User: An aspartate just after a proline, at the start of a helix, marks one edge of this site on shikimate kinase from Kribbella. The design facing it is a 74-residue minibinder.

Target: MSLVSALVLSGPPGVGKSMVGWRVFDRCTDLGQDPALVDLDLMGAAWPAPPDDPHQARLKATNLAAVWSNYRAAGSRRLIIAGVVEDEGERKLLEVATGGAVVICRLEAPDDELAQRILGRGREGGADVARLVARAVELSAQLAAHDVSDYSVGTGGRTIDEVADEVLARWDKP

Starting binder: SRYERRLRSLREFLEIFKGILERAPPESAERIARLFREEFRRRARELGDDGRELLREFLRALNEWRRRRRRRRR

Folding the sequences together gives this model.
Amino acid sequence: MSLVSALVLSGPPGVGKSMVGWRVFDRCTDLGQDPALVDLDLMGAAWPAPPDDPHQARLKATNLAAVWSNYRAAGSRRLIIAGVVEDEGERKLLEVATGGAVVICRLEAPDDELAQRILGRGREGGADVARLVARAVELSAQLAAHDVSDYSVGTGGRTIDEVADEVLARWDKP
Amino acid sequence: SRYERRLRSLREFLEIFKGILERAPPESAERIARLFREEFRRRARELGDDGRELLREFLRALNEWRRRRRRRRR
């Protein structure tokens, strides 16, 4: 069983979930807190897509449970999860997978900053980068409208250190 | 061919752009439009006359969107 609630960094593509996740990880190592970090997108990246599993939420949770079990056995005590959480059903799947409560931090940024970051990544992607921008705009609006997070942190116009420090401080004080 | 794939991709890019402008909040939409314009220009340069035709279509769509936005004042 985890000693503290797991942190989930949610938010649209381009918001910086992975980068912020790694910086929170670094902060935790500096504090002697023995963190682990899991990227949920990698926990559901399989073909063919499982039938009757929207967004591969059940597959992601199953893989997360197994990976976290291994990290705990290796000595990890705090879990950081980078991944979108769109509804309470997905929150509950993560709580079962981690064996305890989760604290969901929704990262947010203005849509033009999301677009700028996404377009800066993939010059050869053809229409794929435009589709990812469209997804980011749509998901940003959906997450704000149907907000299941415990708190939100803006990333626009801030350093990654400033963002990570706020994320960590509020994770410890939910 | 590589040329034909790029041309199809640029047409799809244009259609996605139109959709983004309809969904993006007003405070972000103009900046997104400028980012997409620059990226569209870059890609269009590789496609000769076909690229120039698509760029004209892109600019017409952008100008139409800007006109509609001006009419939606308070």
């Amino acid at each position: 069983m985890s000693l503290v609630s797991a942190l989930v960094l949610s938010g649209p593509p381009g918001v910086g979930k992975s980068m912020v996740g790694w910086r929170v990880f670094d902060r935790c190592t500096d504090l002697g807190q023995d963190p682990a970090l899991v990227d949920l997108d990698l926990m559901g990246a399989a073909w063919p897509a499982p039938p009757d599993d929207p967004h591969q939420a059940r597959l992601k949770a199953t893989n997360l449970a197994a990976v976290w079990s291994n990290y705990r056995a290796a000595g990890s005590r705090r879990l950081i999860i980078a991944g979108v959480v769109e509804d309470e059903g997905e929150r509950k799947l993560l709580e079962v997978a981690t064996g305890g409560a989760v604290v969901i931090c929704r990262l947010e940024a203005p849509d033009d900053e999301l677009a700028q970051r996404i377009l800066g990544r993939g010059r050869e992607g053809g229409a794929d980068v435009a589709r990812l921008v469209a997804r980011a705009v749509e998901l940003s609006a959906q997450l704000a409208a149907h907000d299941v997070s415990d708190y939100s942190v803006g990333t626009g116009g801030r350093t990654i250190d400033e963002v990570a420090d706020e994320v960590l401080a509020r994770w410890d004080k939910p | 061919s590589r040329y034909e794939r790029r041309l199809r991709s640029l047409r799809e890019f244009l259609e996605i752009f139109k959709g983004i402008l309809e969904r993006a909040p007003p405070e972000s939409a103009e900046r997104i439009a400028r980012l997409f314009r620059e990226e569209f220009r870059r890609r269009a340069r590789e496609l000769g006359d076909d690229g120039r035709e698509l760029l004209r279509e892109f600019l017409r769509a952008l100008n139409e969107w800007r006109r509609r936005r001006r009419r939606r004042r308070r």

How do they meet?

Advisor: That aspartate is the target's D111, beside the binder's loop residue P25. Binder helix 1 lies along the target's A127 to A134, while helix 2 crosses D111 to L119 and reaches G126. Residues numbered above 100 are always the target's, and the rest are the binder's. Every structure here, and every gain, loss or tie, is a computational estimate rather than a measurement.

User: Each trial builds on the incumbent, the best design so far. What happens with E12Y and F13L?

Advisor: The variant is a much poorer predicted binder, with no reliable placement on the target. In helix 1, E12 lies against A127 and forms a salt bridge with R131, while F13 covers A130. Tyrosine removes the charge and leucine the ring, so either could be responsible.

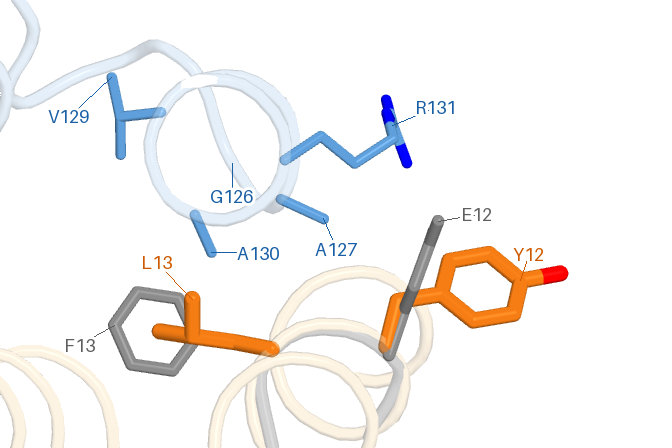
E12Y and F13L overlaid on the earlier pose near A127, A130 and R131, with old side chains gray, new ones orange and target residues blue. Throughout, dashed lines are the polar contacts of just the one model drawn; the description keeps to bonds found in a majority of the models.

User: And P25E, in the loop?

Advisor: It makes a much better predicted binder and becomes the incumbent. Proline only rests against D111. Glutamate keeps that contact and adds hydrogen bonds, from its own backbone to D111 and to the backbone of D111. Proline has no amide hydrogen to donate, so freeing that group plausibly helps, despite the like charges now close together.

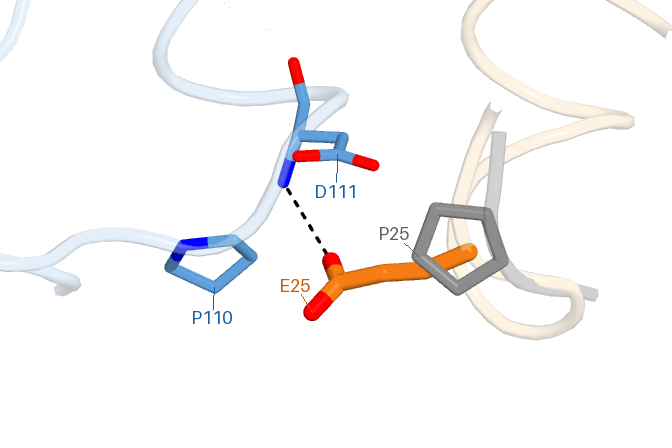
P25E beside the target's P110 and D111.

User: What about I32T with R43K?

Advisor: This is a much poorer predicted binder. Both changes are in helix 2. I32 touches D111 and D112, whereas threonine keeps only D112, hydrogen bonding to its backbone. Lysine loses arginine's hydrogen bond to the G126 backbone and merely grazes that loop. S28 also loses contacts with both aspartates, so the damage may be shared.

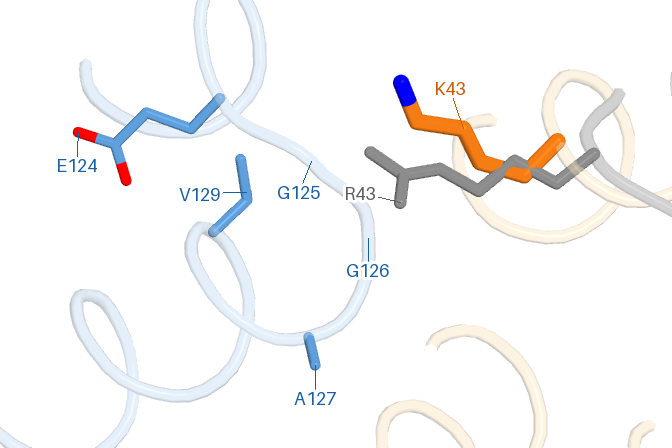
R43K near the target's E124, G125 and G126.

User: How does L35K fare?

Advisor: On its own it gives a much poorer predicted binder, without a dependable pose. L35 sits in helix 2 against A115 and Q116. That patch probably needs a compact nonpolar partner, and lysine would bring a charge that is costly to bury.

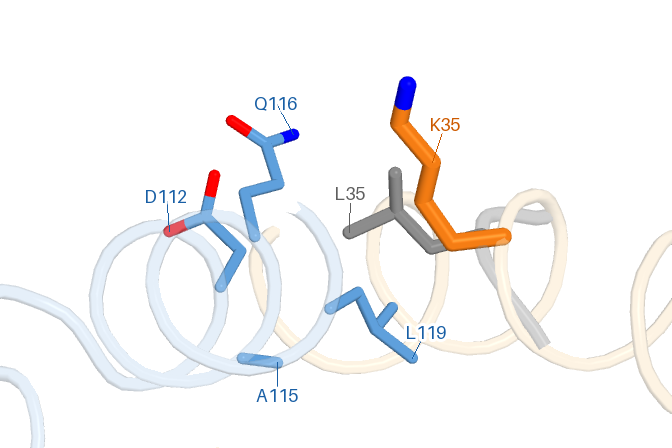
L35K with the target's D112, A115, Q116 and L119.

User: And R41E together with R43M?

Advisor: The pair is about equal as a predicted binder, so the incumbent stays. Position 41 in helix 2 has no lasting target contact either way. Methionine gives up the hydrogen bond to G126 but still lies against it, and F13 gains contact there too. That hydrogen bond seems dispensable.

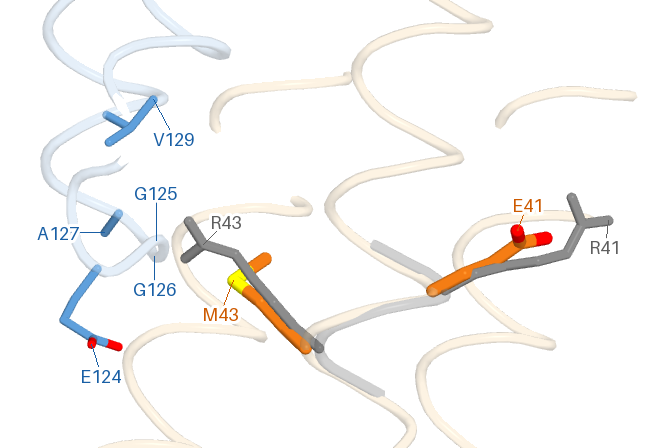
R41E and R43M, with the target's E124 to A127.

User: What do E25M and L35F do?

Advisor: They produce a much poorer predicted binder. M25 retains only its backbone hydrogen bond to D111. Phenylalanine touches D112 and Q116 but leaves A115, and R43 loses its bond to G126. The ring may fit badly where leucine sat, though the two changes cannot be separated.

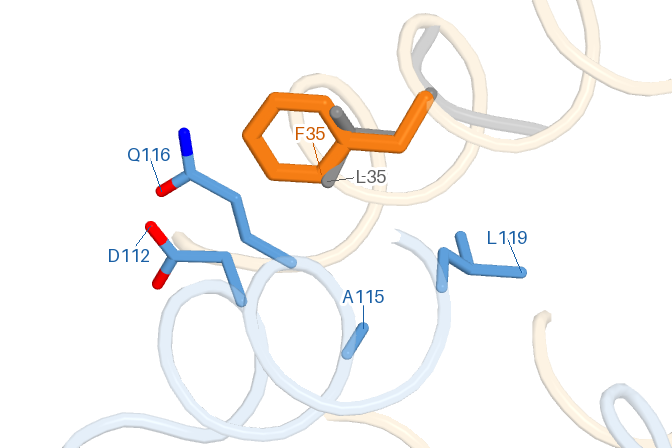
L35F among the target's D112, A115, Q116 and L119.

User: How about R23L and E39L?

Advisor: Together they make a much poorer predicted binder. Position 23 in helix 1 trades a faint contact with V137 for one with E138. In helix 2, leucine meets L119 more fully than E39 does, but E25 loses most of its interactions with D111. Added nonpolar contact apparently fails to offset a disturbed loop.

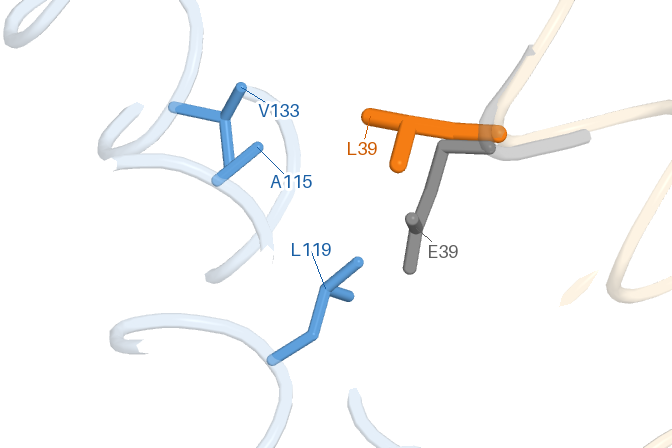
E39L near the target's A115, L119 and V133, with the old binder overlaid on the new pose.

User: What comes of I20R with L35E?

Advisor: A much poorer predicted binder results, with no trustworthy pose. I20 in helix 1 covers V133 and A134, and L35 covers A115 and Q116. Both changes put charge where hydrocarbon meets the target, a likely reason, although neither is isolated.

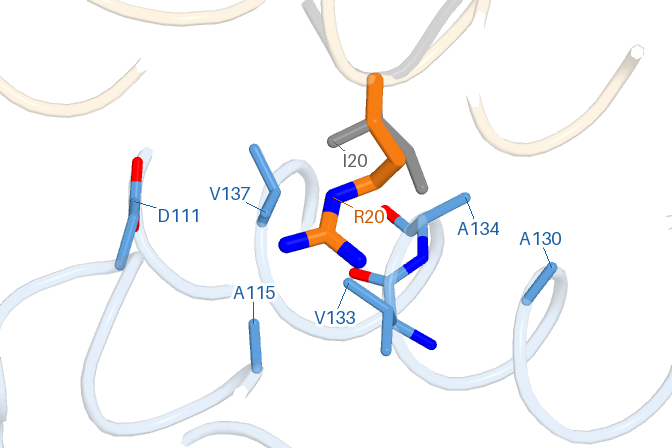
I20R overlaid on the earlier pose near the target's V133, A134 and V137.

User: And S9L with R23W?

Advisor: The outcome is a much poorer predicted binder whose position is uncertain. In the incumbent's helix 1, S9 sits against G126 and R23 only brushes V137. The new hydrophobic side chains may crowd these edges, but such modest contacts leave the cause unclear.

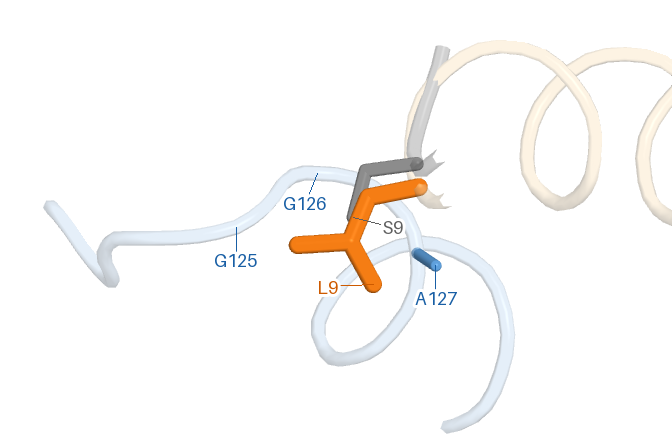
S9L beside the target's G125, G126 and A127.

User: What if L35N is paired with R43N?

Advisor: That yields a much poorer predicted binder. N35 leaves A115 and Q116 and scarcely reaches L119. N43 loses the hydrogen bond and nearly all contact with G126, while S28 loses a bond to the D111 backbone. Short, polar asparagine seems unable to fill either space.

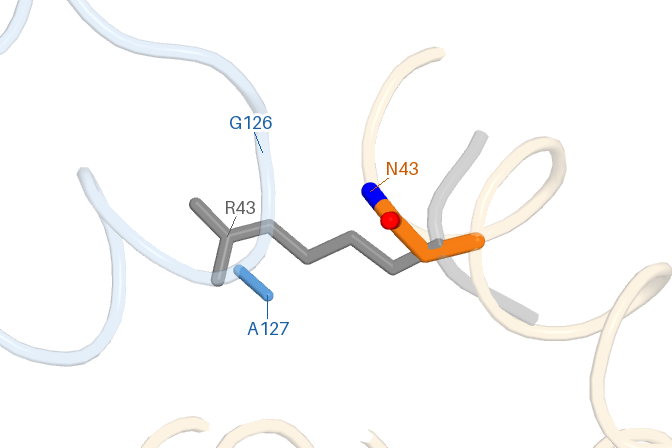
R43N near the target's G126 and A127, with the old binder overlaid on the new pose.

User: How do A29V and R43M work out?

Advisor: They give a better predicted binder, and both carry forward in the new incumbent. Position 29 in helix 2 makes no persistent target contact as alanine or valine. M43 lies against G126 without arginine's hydrogen bond, F13 reaches G126, and L35 extends to L119. Since R43M was neutral alongside R41E, valine may help by adjusting the binder's own packing, but it is not tested alone.

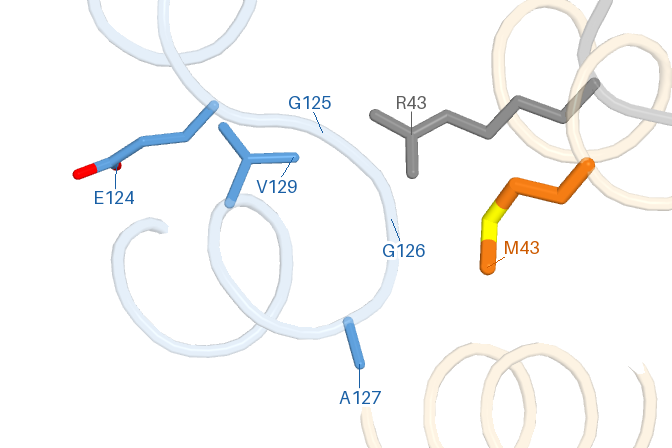
R43M beside the target's E124 to A127.

User: What about I20L and E25H?

Advisor: The result is a comparable predicted binder, and neither change is kept. Leucine preserves the contacts with V133 and A134 and adds V137. Histidine keeps only the backbone hydrogen bond to D111. This suggests the backbone at 25 matters more than glutamate itself, unless leucine is offsetting a loss.

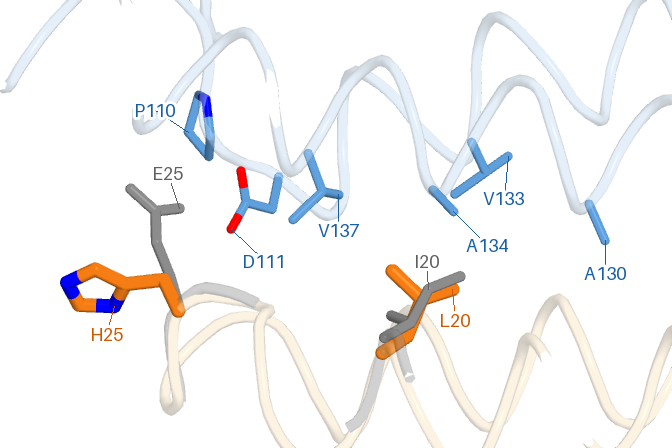
I20L and E25H with the target's D111, V133, A134 and V137.

User: And S28L?

Advisor: It is a much poorer predicted binder. S28 in helix 2 nestles against D111 and D112 and hydrogen bonds to D112. Leucine ends up at V137 and E138 as the binder shifts. R31 gains a salt bridge with D111, but E12 loses its own with R131, and I20 leaves V133 and A134. Leucine is probably too bulky for serine's polar niche.

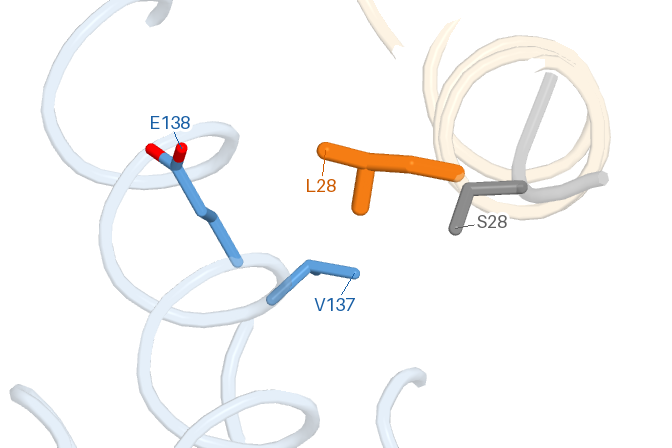
S28L near the target's V137 and E138, with the old binder overlaid on the new pose.

User: What does R41E do alone?

Advisor: It leaves an essentially equivalent predicted binder, so the incumbent stands. Neither side chain contacts the target consistently, which likely explains why reversing the charge matters so little.

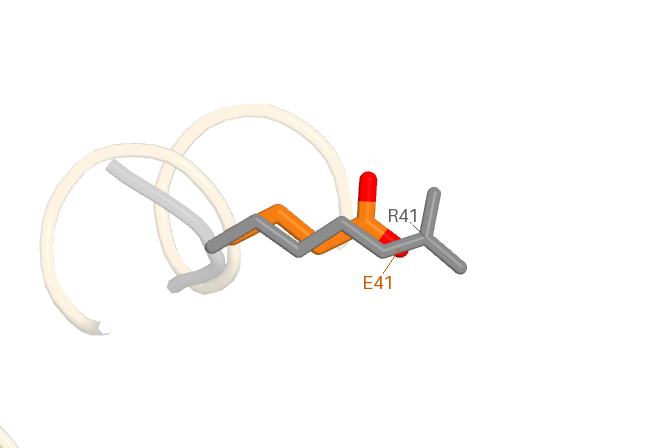
R41E, with no target residue close enough to draw.

User: How does F36Y turn out?

Advisor: The added hydroxyl makes a much poorer predicted binder. F36 in helix 2 fits among L119, A130 and V133. Tyrosine keeps all of these and adds a hydrogen bond to the A130 backbone, so lost contacts do not explain the result. Burying a polar group here may cost more than that bond returns.

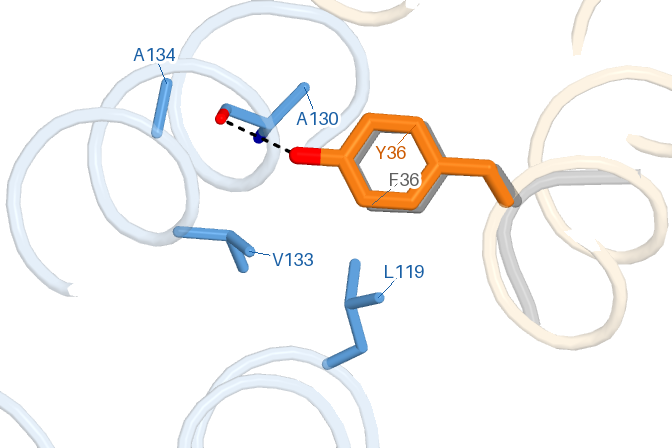
F36Y among the target's L119, A130, V133 and A134.

User: And E12P with S28A?

Advisor: This variant is a much poorer predicted binder. P12 loses the R131 salt bridge and hardly meets A127, and proline may also distort helix 1. A28 still touches D112 but loses serine's hydrogen bonds and its contact with D111. Either change could account for the drop.

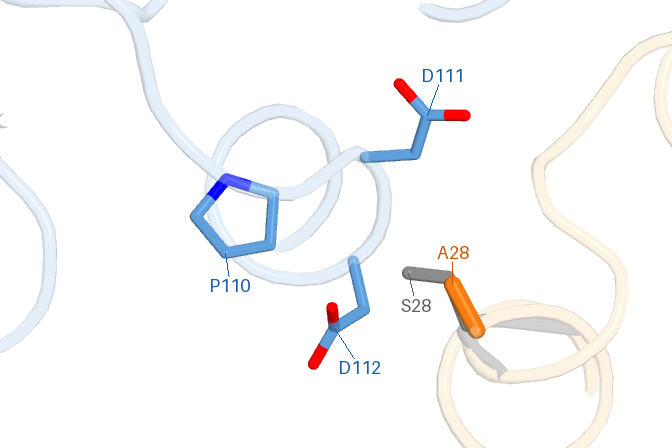
S28A beside the target's P110, D111 and D112.

User: What happens with L35Q?

Advisor: Glutamine gives a much poorer predicted binder, with no credible pose. The incumbent's leucine spans A115, Q116 and L119. Glutamine is uncharged and similar in size, so polarity itself looks unwelcome here, consistent with the lysine result.

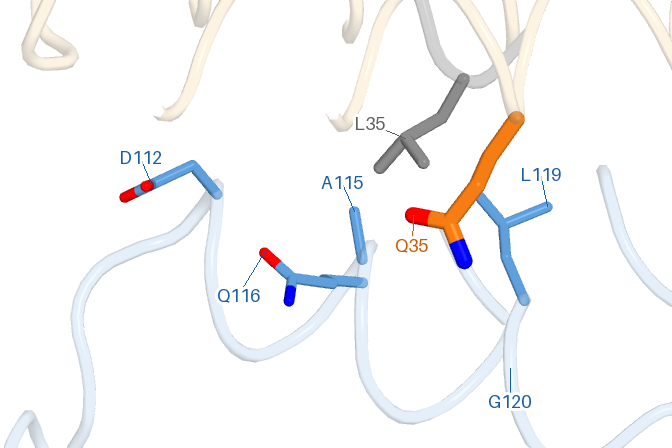
L35Q with the target's A115, Q116 and L119.

User: And A24P?

Advisor: A much poorer predicted binder comes from this loop change. A24 lightly touches D111 and V137, and proline holds neither. R23 gains a salt bridge with D111 and contact with V137, and S9 bonds to the A127 backbone. However, E25 loses its hydrogen bonds to D111 and I20 leaves V133. Proline probably bends the loop out of its favorable shape.

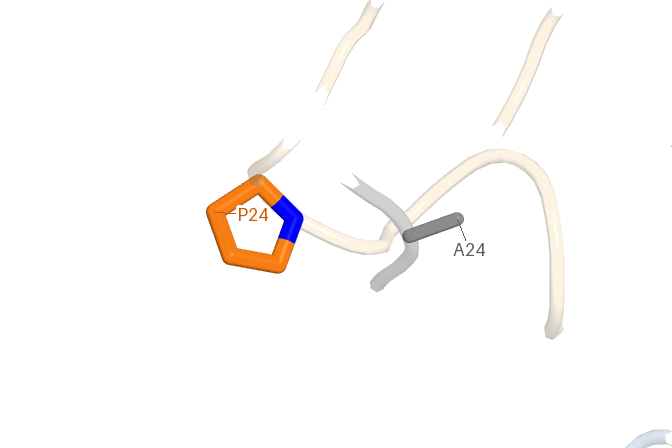
A24P, with the old binder overlaid on the new pose and no target residue close enough to draw.

User: Which design is best overall?

Advisor: The incumbent carrying P25E, A29V and R43M is a much better predicted binder than the start, and its interface is modelled with confidence.

Final binder: SRYERRLRSLREFLEIFKGILERAEPESVERIARLFREEFRRMARELGDDGRELLREFLRALNEWRRRRRRRRR

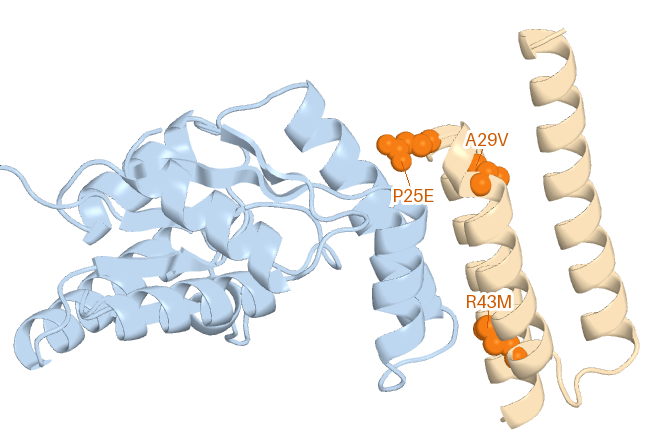
The final complex, with the target pale blue, the binder pale orange and side chains that differ from the start as orange spheres.

User: So what does this target want from a binder?

Advisor: The predictions favor a nonpolar center with polar contacts at its edges. The center needs leucine at 35 against A115, Q116 and L119, and phenylalanine at 36 against L119, A130 and V133. F13, I16 and I32 add hydrophobic contact, as does an aliphatic residue at 20, against V133 and A134.

At the target's D111 and D112, they favor a residue at 25 whose backbone can donate a hydrogen bond, a small hydrogen-bonding serine at 28, and R31 pairing with D112. At the other edge, E12 pairs with R131, E39 bonds to the G126 backbone, and methionine or arginine at 43 covers G126. Valine at 29 accompanies a gain, while 41 tolerates either charge.

The predictions disfavor polar side chains at 35, a hydroxyl on the ring at 36, bulk at 28, and proline at 24 or 25.